# Mutating a nanobody against an Acidovorax DUF4440 protein

The target is a DUF4440 domain-containing protein from an unclassified Acidovorax: MPATTDLHHQIRQFFDDFVVAFATFDGFLVAQRYAEPCISLDAQGALRSFHSGQEIAGYFQSVLTTYHGEGCRSCRYRDLEVVSMGALSVLATVSWEILRSDGSVVSGWRESYNLLHSDQGWRVFASTDHAG

The starting nanobody, numbered sequentially like the target, is: EVQLLESGGGLVQPGGSLRLSCAASGRTSSINGMAWFRQAPGKERELVSEISSDGSTNYADSVKGRFTISRDNSKNTLYLQMNSLKPEDTAVYYCNAQKLRGLHFLTYWGQGTLVTVSS

In silico complex, binder last:
Amino acid sequence: MPATTDLHHQIRQFFDDFVVAFATFDGFLVAQRYAEPCISLDAQGALRSFHSGQEIAGYFQSVLTTYHGEGCRSCRYRDLEVVSMGALSVLATVSWEILRSDGSVVSGWRESYNLLHSDQGWRVFASTDHAG
Amino acid sequence: EVQLLESGGGLVQPGGSLRLSCAASGRTSSINGMAWFRQAPGKERELVSEISSDGSTNYADSVKGRFTISRDNSKNTLYLQMNSLKPEDTAVYYCNAQKLRGLHFLTYWGQGTLVTVSS
Repeated sequence: MPATTDLHHQIRQFFDDFVVAFATFDGFLVAQRYAEPCISLDAQGALRSFHSGQEIAGYFQSVLTTYHGEGCRSCRYRDLEVVSMGALSVLATVSWEILRSDGSVVSGWRESYNLLHSDQGWRVFASTDHAG
Repeated sequence: EVQLLESGGGLVQPGGSLRLSCAASGRTSSINGMAWFRQAPGKERELVSEISSDGSTNYADSVKGRFTISRDNSKNTLYLQMNSLKPEDTAVYYCNAQKLRGLHFLTYWGQGTLVTVSS
């Protein structure tokens, strides 16, 4: 698993799908990028754990709604780095930017993701904001 | 970063009033919501009042009708007008702000200002 189809290409597709999900501003669609359970480490060093898709969707819905109300409409990533961690996982790192409809950048950050591969595809089981 | 500085605490008699202020400085352009919390000795920190970016407010039942939260966005300053103070309002009052980064609300706390209500 994966097939020898370019792993870097598969992980790029994961992030492209994440960008599409973000742009819907639907917390349920963003939550589908995540495994259950999952954890996150934010830029202040706070750990958050999520034990169900409903928890993930509810939390991210509040985040997405707040962004939308502030005029944000999309995101993009760059500088994808992929480190294979056995057959079923990778460590993937990207630089994110959050965008307004006119293309102006609201903020950016670098984040690493522990992704697992299952019959449902690649999903996040942990994330770490680099806090840079 | 965001830095929060509270002021306006002090000693007041029951029935008195105080006005707390919280000045936000640093990277404040993305603050989404602000709140006052308080912590009495031996108790857990509790929400007193909050104000969302759209101006919506919420109050703990114990302070409703006596406390008024407001925000001056041009000065990045949060206020809490406290009227009809009671001894049970004695606590350290903390300013709290939330700011989005990525898909998370980051939380910032001030150092707190002591309010003592005693006869």

Nothing here is measured in a lab; every structure and every effect on binding is a computed prediction.

## Round 1: Asn32 to Val

Binder Asn32, in CDR1, touches the target's Thr66 and hydrogen-bonds to its Glu70. Mutating it to Val confers better predicted binding, and this becomes the working design. Val32 rests against both residues, while binder Ser53 takes over the hydrogen bond. A small nonpolar group probably suits the methyl of Thr66.

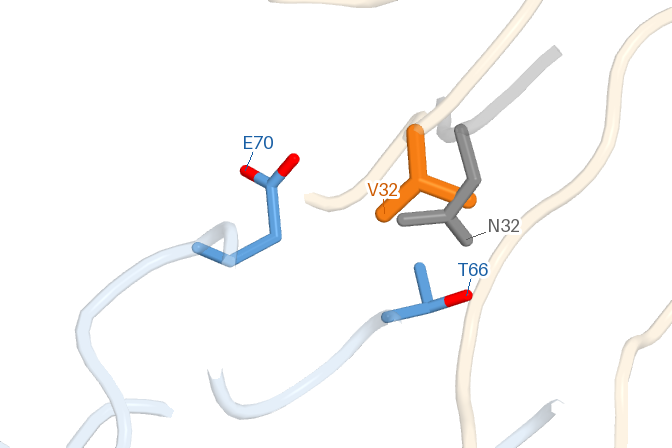
Asn32 to Val near target Thr66 and Glu70, with the old side chain gray, the new one orange and target residues blue. In every panel, a dashed line is a polar contact in that particular model; the description keeps to bonds found in a majority of the models.

## Round 2: Ser30 to Leu, Leu103 to Phe

Binder Ser30 has no lasting contact, while Leu103, in CDR3, meets target Phe18, Phe22 and Phe60. The mutations render the binder stickier in the model, and both are kept. Leu30 reaches target Tyr67, Glu70 and Val106, and Phe103 extends to Trp96 and Trp109. Covering more nonpolar surface probably helps, though the credit cannot be divided.

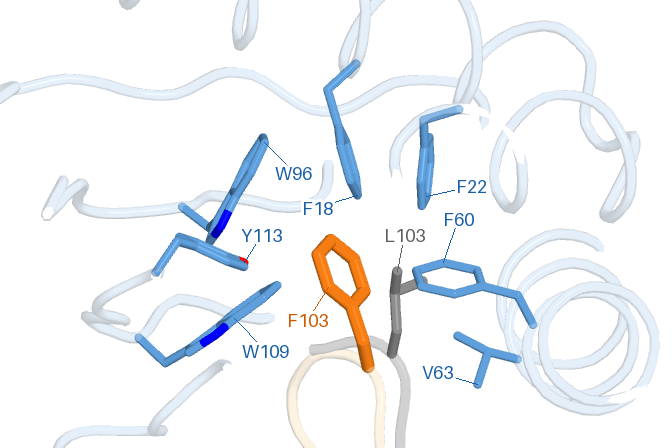
Leu103 to Phe among target Phe18, Phe22, Phe60, Trp96 and Trp109.

## Round 3: Leu100 to Ser, Leu106 to Phe

Binder Leu100 lies against target Val63, Thr66 and Tyr67, and Leu106 against Asp42 and Gln44. The predicted effect is strongly unfavorable, so the pair is dropped. Phe106 adds target Ala43, but Ser100 only grazes the helix that leucine covered. That lost cover is the likelier cause.

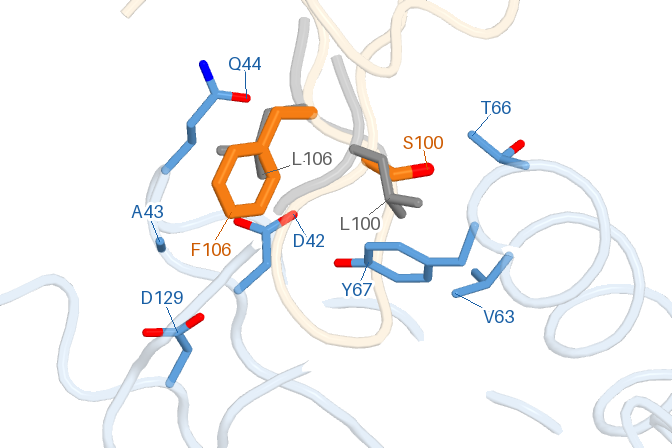
Leu106 to Phe and Leu100 to Ser, with target Asp42, Gln44, Val63, Thr66 and Tyr67.

## Round 4: Phe103 to Trp

Binder Phe103 occupies the target's aromatic pocket. The Trp variant is probably about as good a binder as the working design, which stays. Trp103 adds target Tyr67 and Ile98 and hydrogen-bonds to Tyr113. The pocket seems to accept extra bulk without rewarding it.

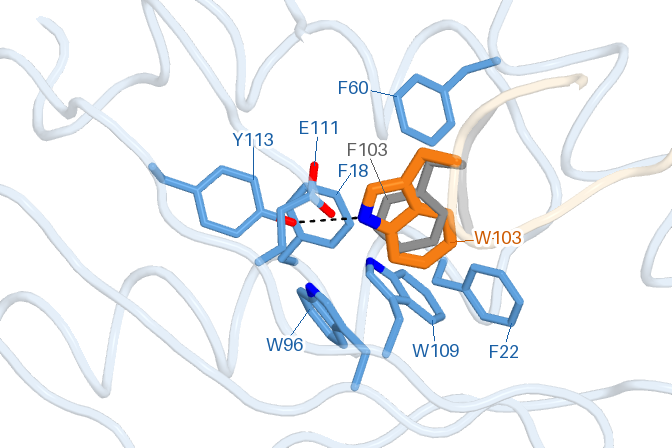
Phe103 to Trp among target Phe18, Phe22, Phe60, Trp109 and Tyr113.

## Round 5: Leu100 to Asn, Phe105 to Asn

Binder Leu100 covers the target helix around Thr66, and Phe105 touches its Tyr59, Ser62 and Val63. With these mutations the modelled complex weakens greatly, and neither is kept. Asn100 loses Val63, and Asn105 retains only a backbone hydrogen bond to Tyr59. Polar amides probably cover this surface poorly.

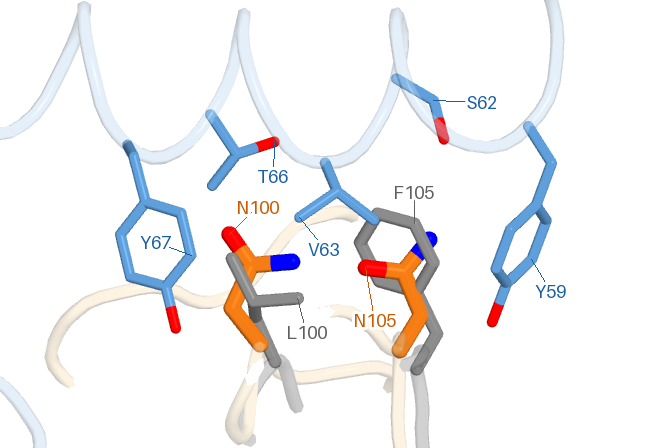
Phe105 to Asn and Leu100 to Asn along target Tyr59, Ser62, Val63, Thr66 and Tyr67.

## Round 6: Phe103 to Leu, Phe105 to Tyr

Binder Phe103 sits in the pocket, with Phe105 against target Tyr59, Ser62 and Val63. The pair confers diminished predicted binding and is set aside. Tyr105 hydrogen-bonds to Ser62, but Leu103 loses target Phe22 and Trp96, and binder His104 slips off target Arg48 and Tyr59. These losses may add up.

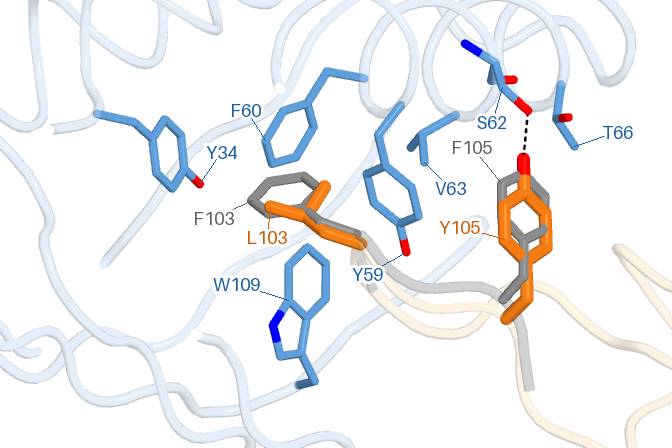
Phe103 to Leu and Phe105 to Tyr near target Tyr59, Phe60, Ser62 and Trp109.

## Round 7: Phe105 to Tyr

Binder Phe105, on the same helix, now changes alone. Tyr makes the binder no more or less sticky in the model, so Phe stays. Tyr105 hydrogen-bonds to target Ser62 and the Val63 backbone, while binder His104 again loosens, perhaps cancelling the gain. Tyr alone does not explain round 6.

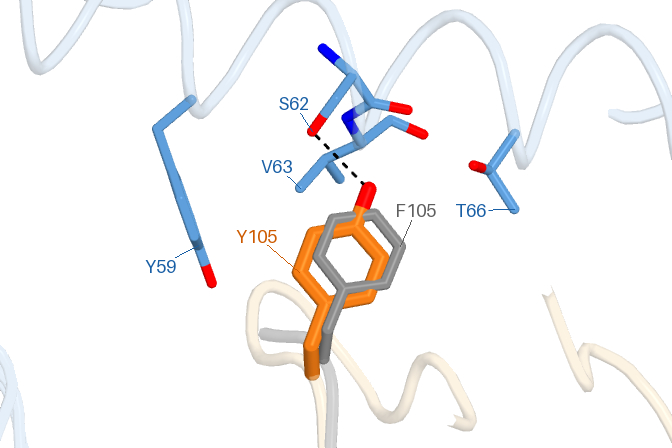
Phe105 to Tyr beside target Tyr59, Ser62 and Val63.

## Round 8: His104 to Tyr

Binder His104 hydrogen-bonds to target Ser40 and touches Asp42, Arg48 and Tyr59. The predicted effect of Tyr is negligible, and His remains. Tyr104 adds hydrogen bonds to target Glu111 and Ser127 but leaves Arg48. This polar patch apparently accepts either ring.

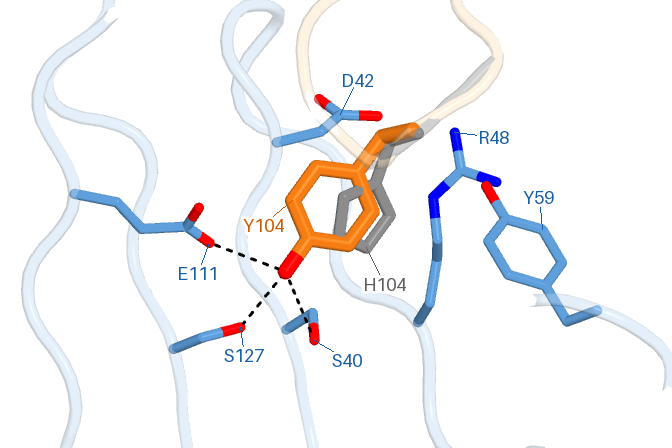
His104 to Tyr among target Ser40, Asp42, Arg48, Glu111 and Ser127.

## Round 9: Ser53 to Tyr, Phe105 to Leu, Leu106 to Gln, Thr107 to Ser

Binder Ser53, in CDR2, currently has no stable partner. Phe105 lies on the target helix, Leu106 meets target Asp42 and Gln44, and the Thr107 backbone bonds to Gln44. The variant is predicted to be the stronger binder and becomes the working design.

Tyr53 reaches target Ser62 and Thr65, Leu105 stays on Tyr59, Gln106 hydrogen-bonds to the Ala43 backbone, and binder Ser107 keeps the Gln44 bond. A wider footprint and a polar partner for the target loop may both help, but no mutation is isolated.

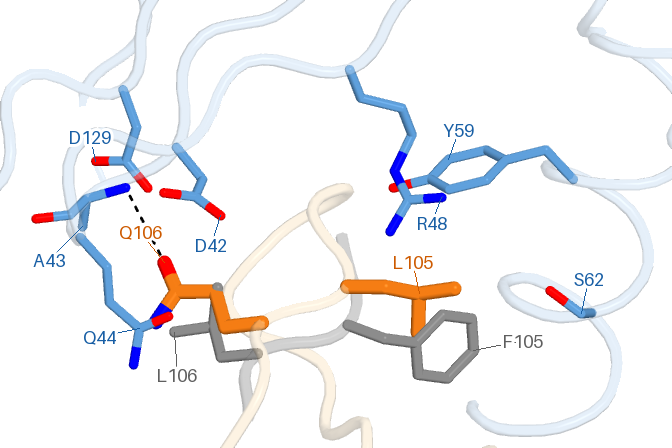
Phe105 to Leu and Leu106 to Gln near target Asp42, Ala43, Gln44 and Tyr59.

## Round 10: Gly33 to Ile, Ser52 to Phe

Neither Gly33 nor Ser52 of the binder makes lasting contact. Owing to these mutations the modelled complex strengthens, and both carry forward. Phe52 meets target Ser62, and binder Tyr53 shifts toward target Thr66 and Gly69. Ile33 stays off the target, so any contribution is probably indirect, perhaps through loop shape.

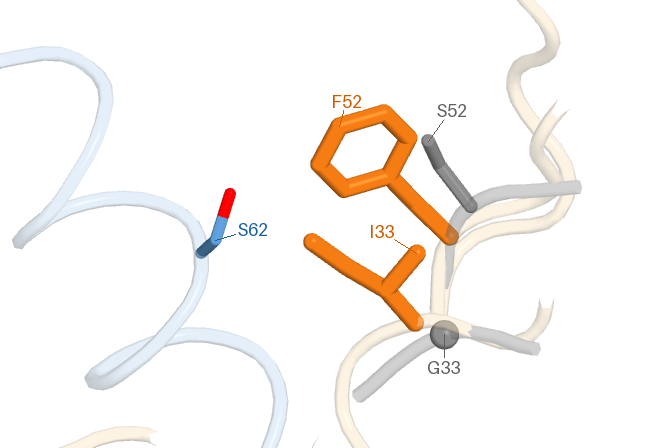
Ser52 to Phe and Gly33 to Ile, with target Ser62.

## Round 11: Asp54 to Glu, Leu100 to His

Binder Asp54 only brushes target Thr65, while Leu100 covers Val63, Thr66 and Tyr67. The pair confers much poorer predicted binding and is dropped. Glu54 finds no partner, His100 touches the same residues as leucine, and binder Tyr53 loses target Gly69. Histidine's polarity may be a poor match, though the contacts do not explain so large a fall.

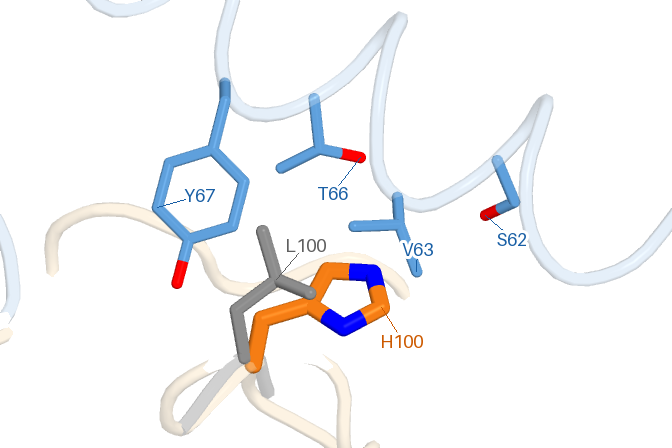
Leu100 to His against target Val63, Thr66 and Tyr67.

## Round 12: Asp54 to Leu, Leu100 to Asn, Phe103 to Tyr, Leu105 to Gly

Binder Asp54 is peripheral, Leu100 and Leu105 lie on the target helix, and Phe103 occupies the pocket. The mutations leave the binder far less sticky in the model and are discarded. No reliable bound arrangement emerges, so new contacts cannot be read. Removing both leucines is a plausible cause.

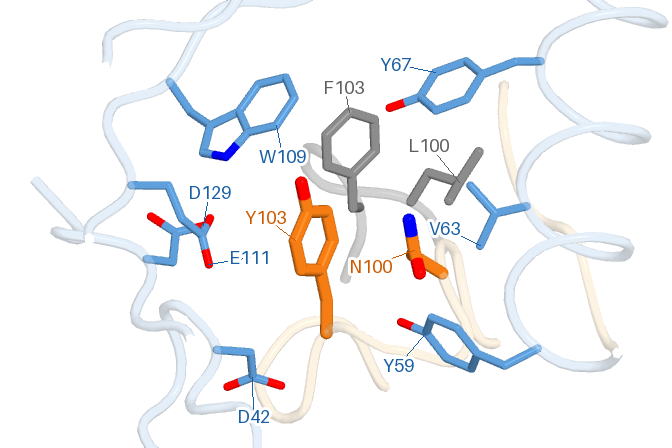
Phe103 to Tyr and Leu100 to Asn, laid onto the earlier design's pose near target Val63, Tyr67 and Trp109.

## Round 13: Val32 to Asn, Leu105 to Tyr

Binder Val32 touches target Ser62 and Thr66, and Leu105 touches Tyr59. The computed effect is strongly unfavorable, and the working design stands. Both new side chains hydrogen-bond to Ser62 and Thr66, but binder Tyr53 loses Thr66 and Glu70. Rounds 1 and 7 point toward Asn32 as the cause, although the surroundings have since changed.

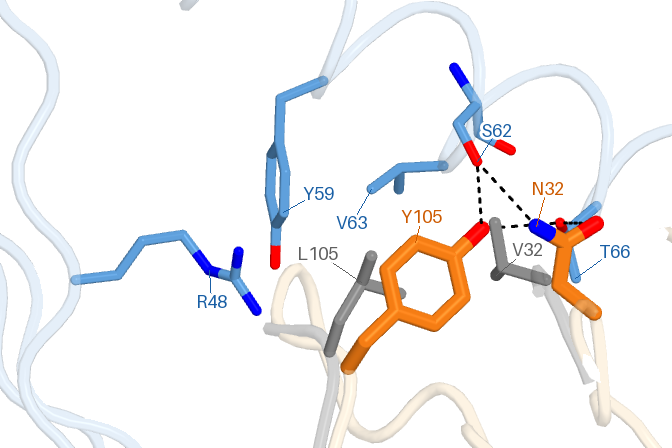
Leu105 to Tyr and Val32 to Asn near target Tyr59, Ser62 and Thr66.

## Round 14: Tyr53 to Leu, Phe103 to Met

Binder Tyr53 spans target Thr65, Thr66, Gly69 and Glu70, hydrogen-bonding to the last two, while Phe103 sits in the pocket. The variant is predicted to be a much weaker binder and is not kept. Leu53 retains only Thr66, and Met103 loses target Phe18, Trp96 and Ile98. Either loss could matter, and leucine has no hydroxyl to replace tyrosine's.

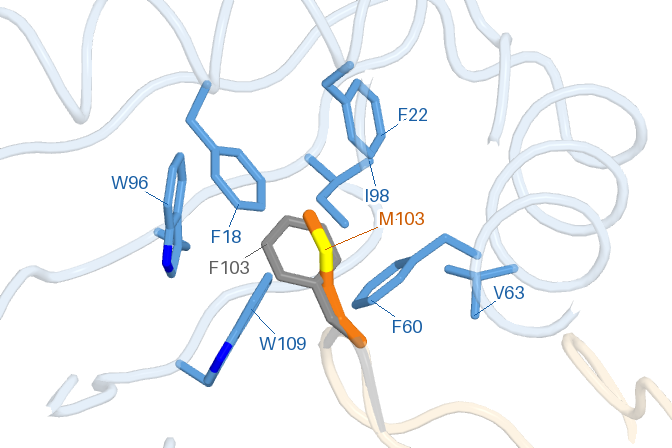
Phe103 to Met among target Phe18, Phe22, Phe60, Trp96 and Trp109.

## Round 15: Arg101 to Leu, Tyr108 to Ser

Binder Arg101 touches target Ala43 and forms a salt bridge with Asp129, while Tyr108 grazes Gln44. The modelled complex weakens with these mutations, so both are dropped. Leu101 hardly reaches arginine's partners, and Ser108 has no lasting contact. The lost charge pair is the likelier reason.

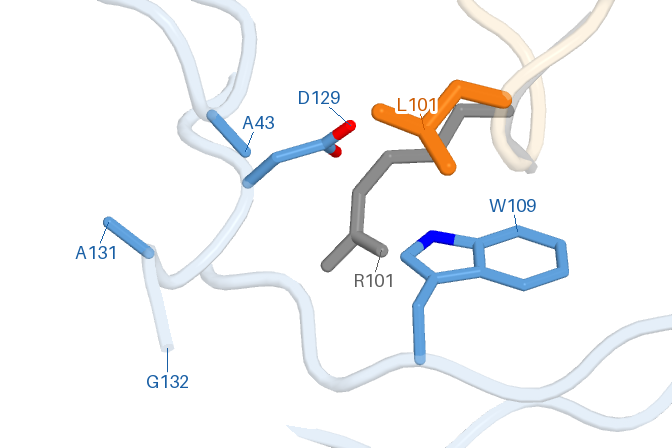
Arg101 to Leu near target Ala43 and Asp129.

## Round 16: Phe103 to Arg

Binder Phe103 contacts target Phe18, Phe22, Phe60, Trp96, Ile98 and Trp109. Arg confers greatly diminished predicted binding, and Phe stays. Of those neighbors, Arg103 keeps only Phe60 and Trp109. It probably pays for burying a positive charge without a partner.

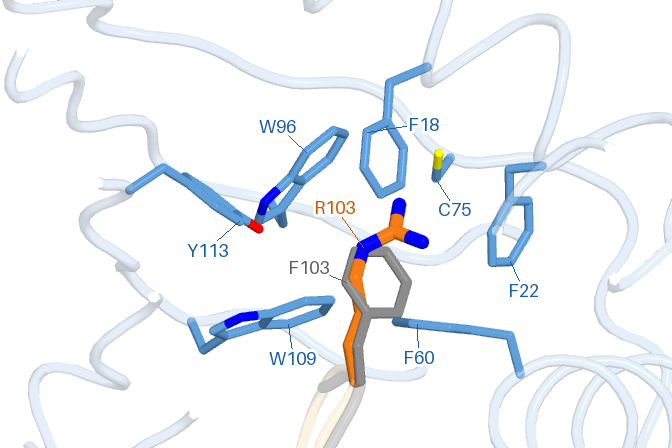
Phe103 to Arg among target Phe18, Phe22, Phe60, Trp96 and Trp109.

## Round 17: Phe103 to Leu

Binder Phe103 starts from the same pocket contacts. Leu leaves the modelled binder about as sticky as before and is not adopted. Leu103 gives up target Trp96 and Ile98 but holds the rest. A ring therefore seems dispensable here, which hints that Leu30 contributed in round 2.

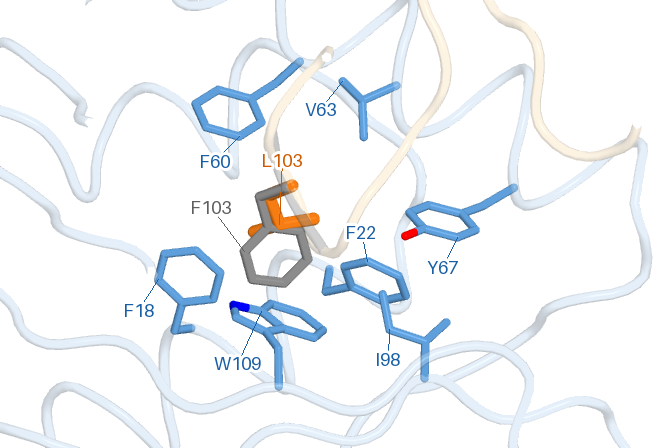
Phe103 to Leu among target Phe18, Phe22, Phe60 and Trp109.

## Round 18: Leu30 to Tyr, Phe103 to Glu

Binder Leu30 touches target Tyr67, Glu70 and Val106, and Phe103 occupies the pocket. The predicted effect is about null, so the working design stays. Tyr30 adds target Cys72 and a backbone hydrogen bond to Glu70. Glu103 loses most pocket contacts and nears the like-charged target Glu111, but hydrogen-bonds to target Tyr34 and Tyr113. Those bonds may offset the cost, or Tyr30 may compensate.

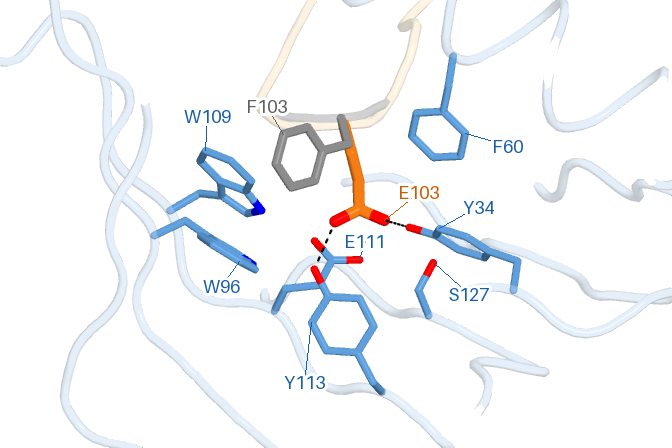
Phe103 to Glu near target Tyr34, Phe60, Glu111 and Tyr113.

## What this target wants from a binder

The best design is the one from round 10, with a confidently modelled interface and far better predicted binding than the start: EVQLLESGGGLVQPGGSLRLSCAASGRTSLIVIMAWFRQAPGKERELVSEIFYDGSTNYADSVKGRFTISRDNSKNTLYLQMNSLKPEDTAVYYCNAQKLRGFHLQSYWGQGTLVTVSS

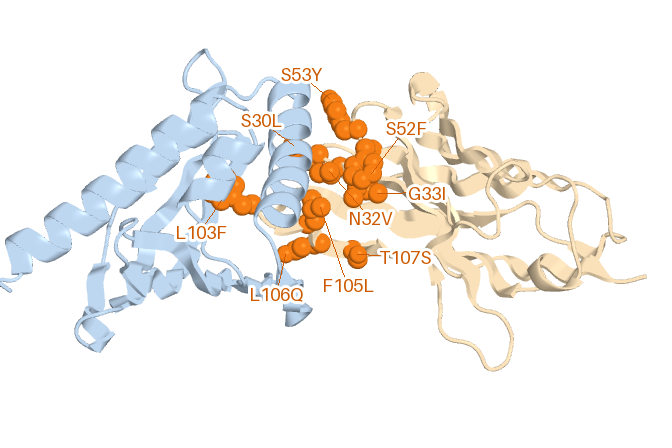
The final complex, with the target pale blue, the binder pale orange and side chains that differ from the start as orange spheres.

The predictions favor broad, mostly nonpolar cover of the target helix from Tyr59 to Glu70, supplied by binder Leu30, Val32, Phe52, Tyr53, Leu100 and Leu105. Every variant with a polar replacement for Leu100 fares far worse, though each carries other mutations. Val is preferred over Asn at 32, and position 105 accepts Phe, Tyr or Leu, depending on its neighbors.

In the target's aromatic pocket, binder position 103 does about equally well with Phe, Trp or Leu. Arg should be avoided, and Glu is tolerated in its only test, alongside Tyr30.

At the polar edge, the predictions favor keeping binder Arg101 opposite target Asp129, His or Tyr at 104, and Gln106 beside the target's Asp42 to Gln44 stretch. Extra hydrogen bonds alone bring no reliable predicted gain, especially when existing packing is lost to make them.